Engineer: A loop asparagine sits among the acidic and aromatic residues of this site on a bacterial DUF4286 domain-containing protein. Our binder is a nanobody, numbered sequentially along its chain.

Target: MFVFTVRVEMEKSHAEQWYKFMTQKHIQDVLDTNYFEKAELEIVLSDNDETSRFVSRYYFIEMELYERYLTKYAPKLRAEHSELFGDKVKAERTVSELKEYCFT

Starting nanobody: EVQLLESGGGLVQPGGSLRLSCAASGRTSSIRIMAWFRQAPGKERELVSEINRNDNTFYADSVKGRFTISRDNSKNTLYLQMNSLKPEDTAVYYCNALSIEDLKKTYYWGQGTLVTVSS

This is the structural model for those sequences.
């Protein structure tokens, strides 16, 4: 299992509009590409007084599926986000492999 | 397992039309994405078009505006309507299904159907 992670930071004045866009439209649009198994949105609780931070995570089973998403859907979906938020939202993107450990 | 069977290939003149069909059978409920690929002699297999369960479509630049992908869920059938055909469209066309079950990816391929566009 792999995880596509987007860490975002913005001034608090933009956070409500960004959160609504993500929860009401964008996350579902990403899931509707059928390249991801699930998504999560985290609200970073230990923020400073000036900025808000969020982490979105999209889970997929193989790197090839993520590469197809990047080619086919990501340009349009990122452009829609950028049109609304542009330089107001700083984003960092990573891809990682999920390793699970259990106490037995 | 999933089985795919293409039909509708043939010989057509430039500017003509063909409609390809791909019948899917077996464990079709696990299919997420269906696609058409093509392979011309001496070239690598290339994606032509795909459609997912949410009816999101993708087209290669070389076929945009000329080809239309569709599906009929009641018949488990994928279609490719090919209009304004060019000699460059000559290839074996393959039906492809991406299945995901229990977090395991499997690709299924049909045997292919030949499309020849020639005077």
């Amino acid at each position: 299992m792999f995880v596509f992670t987007v860490r975002v930071e913005m001034e608090k004045s933009h956070a409500e509009q960004w959160y609504k866009f993500m929860t009401q439209k964008h996350i579902q649009d990403v899931l509707d590409t059928n390249y991801f198994e699930k998504a999560e949105l985290e609200i970073v609780l230990s923020d400073n007084d000036e900025t808000s931070r969020f982490v979105s995570r999209y889970y997929f089973i193989e790197m090839e599926l993520y590469e197809r998403y990047l080619t086919k859907y990501a340009p349009k979906l990122r452009a829609e986000h950028s049109e609304l938020f542009g330089d107001k939202v700083k984003a960092e993107r990573t891809v990682s492999e999920l390793k699970e450990y259990c106490f037995t | 397992e999933v089985q795919l069977l293409e039909s509708g290939g043939g010989l057509v003149q430039p500017g003509g039309s063909l409609r390809l069909s791909c019948a899917a059978s077996g464990r079709t409920s696990s299919i997420r994405i269906m696609a058409w690929f093509r392979q011309a002699p001496g070239k690598e297999r290339e994606l032509v078009s795909e459609i997912n369960r949410n009816d999101n479509t993708f087209y290669a630049d070389s076929v945009k505006g000329r080809f239309t992908i569709s599906r009929d869920n009641s018949k488990n059938t994928l279609y490719l309507q090919m209009n304004s055909l060019k000699p460059e469209d000559t290839a074996v066309y393959y039906c492809n299904a991406l299945s995901i079950e229990d977090l395991k990816k499997t690709y299924y391929w049909g045997q292919g159907t030949l499309v020849t566009v020639s005077s």

Analyst: That asparagine is the target's N34, which faces the binder's CDR2. All the structures and binding effects we discuss are computed, and none is measured.

Engineer: What does N52H/L103H do in the first trial? In CDR2, N52 hydrogen-bonds to the target's D32 and T33 backbone and touches N34. In CDR3, L103 lies against the target's M1, E37 and I61.

Analyst: The pair is strongly disfavored by the calculation, and no reliable pose emerges. Histidine could disrupt either the backbone bonds or the nonpolar packing, but the effects can't be separated.

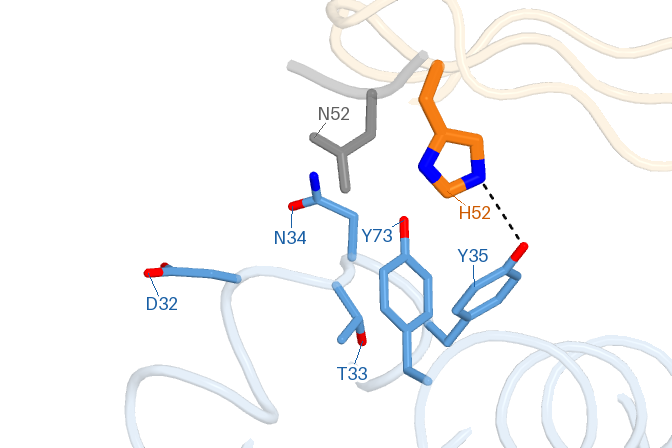
N52H near target D32, T33, N34, Y35 and Y73, with the old side chain gray, the new one orange and the target blue. The close-ups each come from a single predicted structure, whose polar contacts are dashed; the description keeps to bonds found in a majority of the models.

Engineer: And E101I? This CDR3 glutamate makes no lasting target contact.

Analyst: The calculation is essentially indifferent. Isoleucine finds no steady partner either, so we keep the starting design.

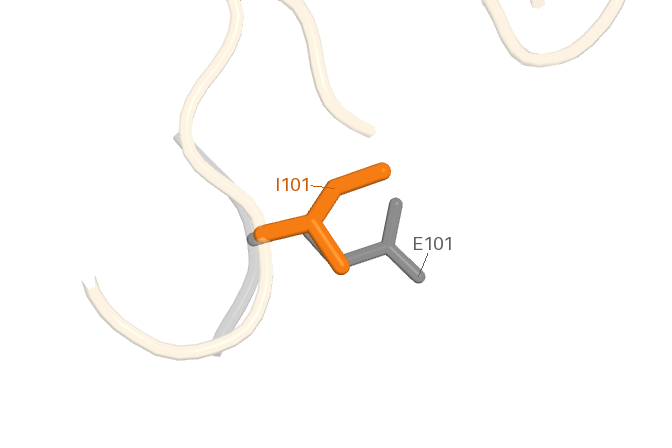
E101I, with no target residue close enough to draw.

Engineer: Next comes I33V/R53K. CDR1's I33 rests on target Y35, and the backbone of CDR2's R53 hydrogen-bonds to N34.

Analyst: This is expected to be a stronger binder and becomes the running best. V33 still meets Y35, K53 packs against N34 in place of the hydrogen bond, and binder R32 now touches N34 too. Smaller side chains may let the loops settle closer, though neither substitution can take the credit alone.

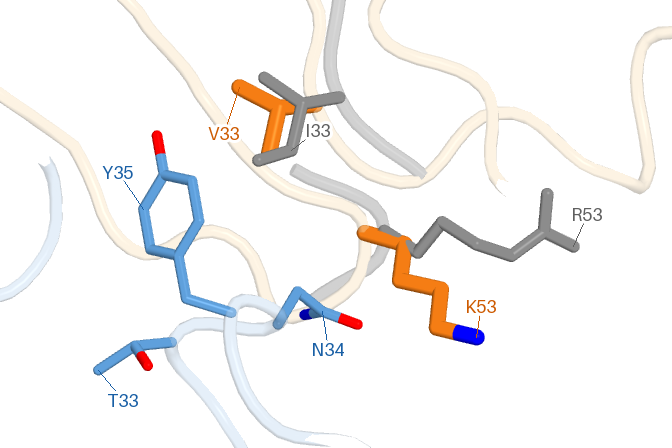
I33V/R53K beside target T33, N34 and Y35.

Engineer: What about L103G, at the leucine covering target M1, E37 and I61?

Analyst: Expect a far weaker binder, with no dependable pose. Glycine probably both uncovers that patch and loosens CDR3.

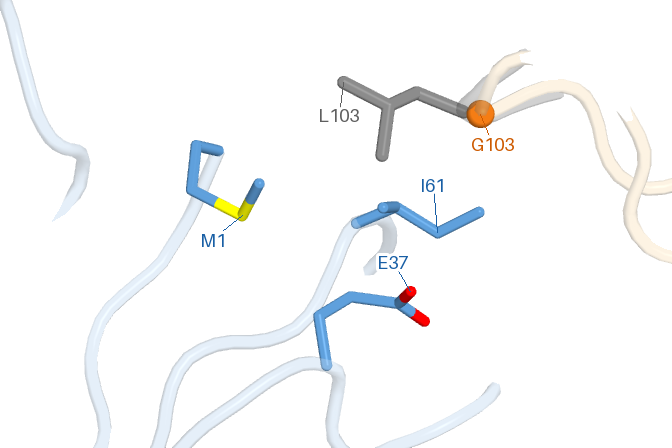
L103G laid onto the earlier pose, with target M1, E37 and I61.

Engineer: How does K53Y fare, replacing the lysine against target N34?

Analyst: The calculation heavily disfavors it and settles on no convincing complex. A rigid ring may not fit where flexible, positive lysine or arginine does.

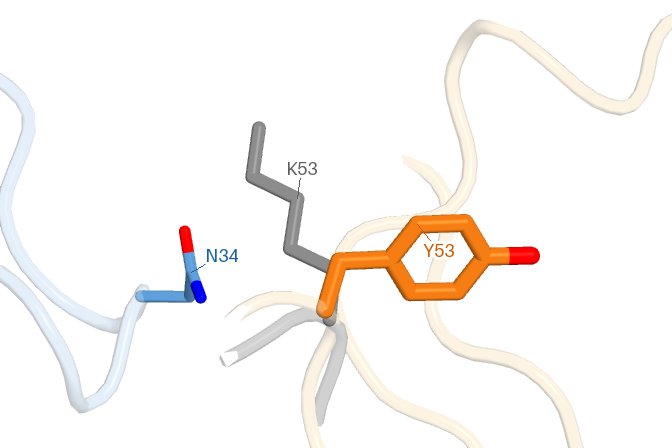
K53Y beside target N34.

Engineer: Does E101I behave differently on the running best, where E101 still lacks a steady partner?

Analyst: Predicted binding again stays about level. Isoleucine makes no lasting contact, so E101 remains.

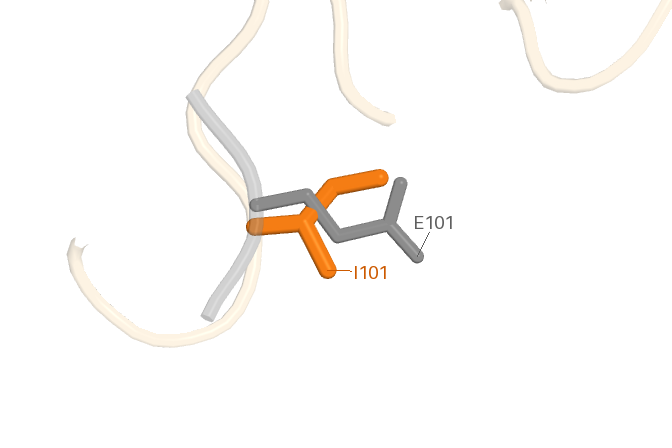
E101I on the running best, with no target residue in drawing range.

Engineer: Its neighbor D102 has no consistent target contact either. What happens with D102G?

Analyst: That variant is expected to be a much weaker binder, and its pose is uncertain. Contacts don't explain this; perhaps glycine makes the loop too flexible to position L103.

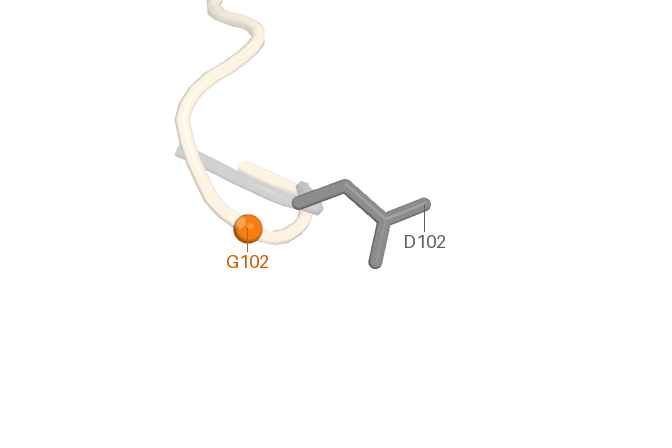
D102G laid onto the earlier pose, with no target residue near enough to show.

Engineer: In CDR2, N54 touches target D32 and hydrogen-bonds to N34. What does N54H give?

Analyst: It is disfavored by the calculation. Histidine keeps the D32 contact but loses the bond to N34, which binder N52 picks up. The small amide probably suits that spot better than a ring.

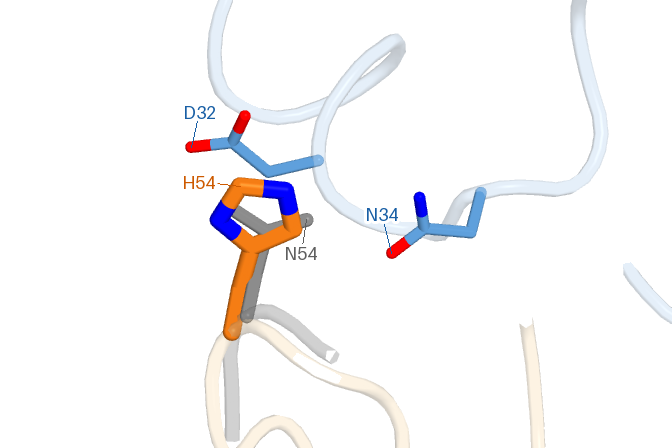
N54H with target D32 and N34.

Engineer: Then Y107D in CDR3? The tyrosine lies against target E64 and hydrogen-bonds to both E64 and R68.

Analyst: The calculation favors it, so it joins the running best. D107 forms a salt bridge with R68. That pairing seems to outweigh two like-charge approaches: D107 near target E64, and binder K105 near R68.

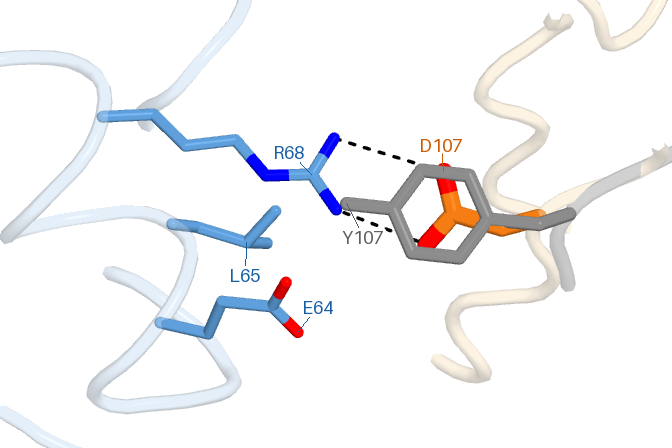
Y107D facing target E64, L65 and R68.

Engineer: Besides sitting near R68, CDR3's K105 packs against target E62 and L65 and forms salt bridges with E62 and E64. How about K105Q?

Analyst: A weaker binder is expected. Glutamine retains the packing and hydrogen-bonds to E64, but apparently offers too little in exchange for the salt bridges.

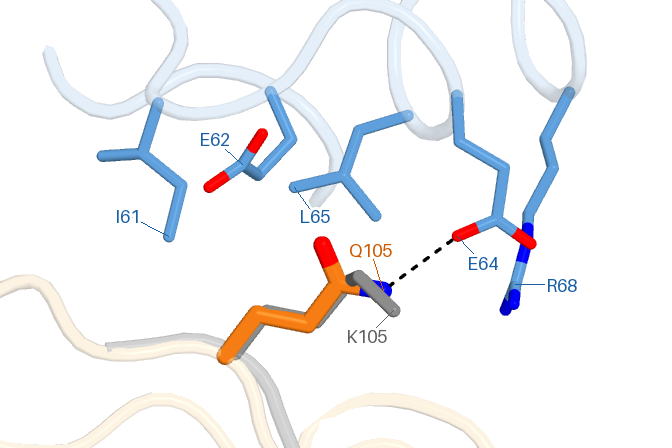
K105Q among target I61, E62, E64, L65 and R68.

Engineer: What of L98P, where the CDR3 leucine touches target Y35 and L65?

Analyst: It is sharply disfavored by the calculation, leaving no trustworthy pose. Proline likely sacrifices hydrophobic reach and distorts the backbone at the loop's base.

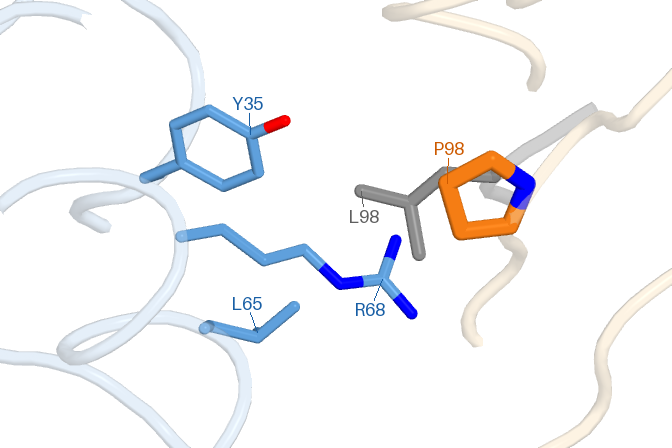
L98P laid onto the earlier pose, with target Y35, L65 and R68.

Engineer: And E50V? This CDR2 glutamate hydrogen-bonds to target Y35 and Y73, and lies against K72 in a salt bridge.

Analyst: We should expect a far weaker binder, and the model can't place it reliably. Valine supplies neither charge nor hydrogen-bond acceptors, presumably leaving those target groups unpartnered.

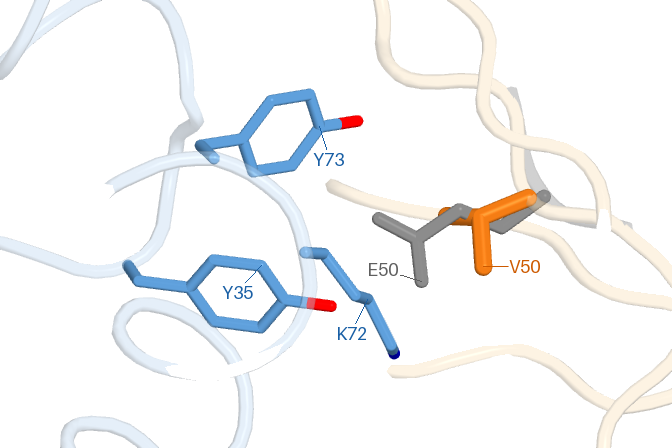
E50V laid onto the earlier pose, with target Y35, K72 and Y73.

Engineer: What does K105Y do? The lysine still pairs with target E62 and E64, touches L65 and sits near R68.

Analyst: This one is favored by the calculation and is carried forward. Tyrosine packs across E62, E64 and L65, the lysine's charge near R68 is gone, and binder D107 is no longer close to E64. Glutamine is also neutral, so the ring's broad surface is the likelier explanation. Positive charge appears dispensable here.

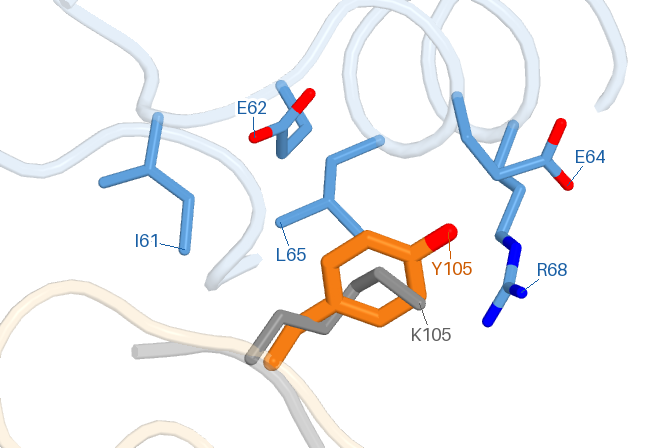
K105Y among target I61, E62, E64, L65 and R68.

Engineer: How does V33Y turn out, at the CDR1 valine resting on target Y35?

Analyst: It is expected to be a considerably weaker binder. Y33 keeps the Y35 contact and adds a hydrogen bond to target R68, but binder L98 loses touch with Y35. The ring probably crowds a space suited to valine or isoleucine.

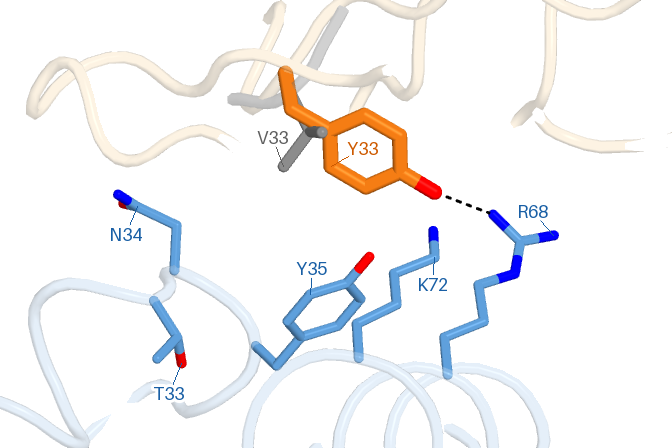
V33Y with target T33, N34, Y35, R68 and K72.

Engineer: CDR2's T57 only grazes target Y73. What about T57V?

Analyst: The calculation has no real preference. The similarly shaped valine also just brushes Y73, suggesting the hydroxyl matters little. We keep T57.

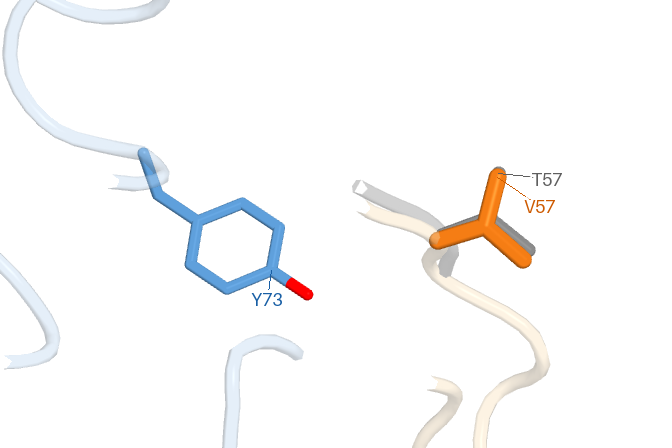
T57V near target Y73.

Engineer: And F58I, where the CDR2 phenylalanine leans on target K72?

Analyst: Expected binding is roughly unchanged, so F58 stays. Isoleucine touches both K72 and Y73, while framework L47 loses K72, E50 loses its bond to Y73, and L103 loses M1. The gains and losses may cancel.

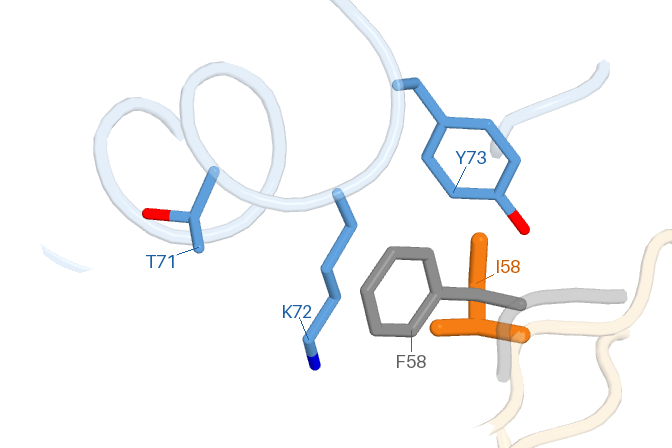
F58I beside target T71, K72 and Y73.

Engineer: Which design comes out best overall?

Analyst: The one carrying I33V/R53K/K105Y/Y107D. It is expected to be a far stronger binder than the start, although its modelled interface is only moderately certain.

Final nanobody: EVQLLESGGGLVQPGGSLRLSCAASGRTSSIRVMAWFRQAPGKERELVSEINKNDNTFYADSVKGRFTISRDNSKNTLYLQMNSLKPEDTAVYYCNALSIEDLKYTDYWGQGTLVTVSS

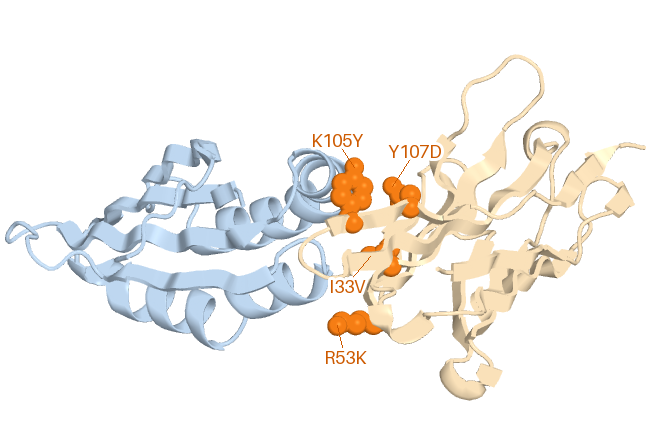
The final complex, with the target pale blue, the binder pale orange and the substituted side chains as orange spheres.

Engineer: So what does this target want from a binder?

Analyst: The predictions favor an acidic residue at binder position 50 for target K72, Y35 and Y73, and another at 107 for R68. Around the target's D32 to N34, they favor asparagine at 54 and a flexible basic side chain at 53, with N52 and N56 bonding to the backbone. For packing, they favor a compact aliphatic residue at 33 against Y35, leucines at 98 and 103 against L65 and I61 respectively, and tyrosine at 105 across E62, E64 and L65.

The substitutions tried at 57, 58 and 101 make little predicted difference. The calculations argue against tyrosine at 33 or 53, histidine at 54, valine at 50, proline at 98, glutamine at 105, and glycine at 103 or 102, even though D102 has no steady contact with the target.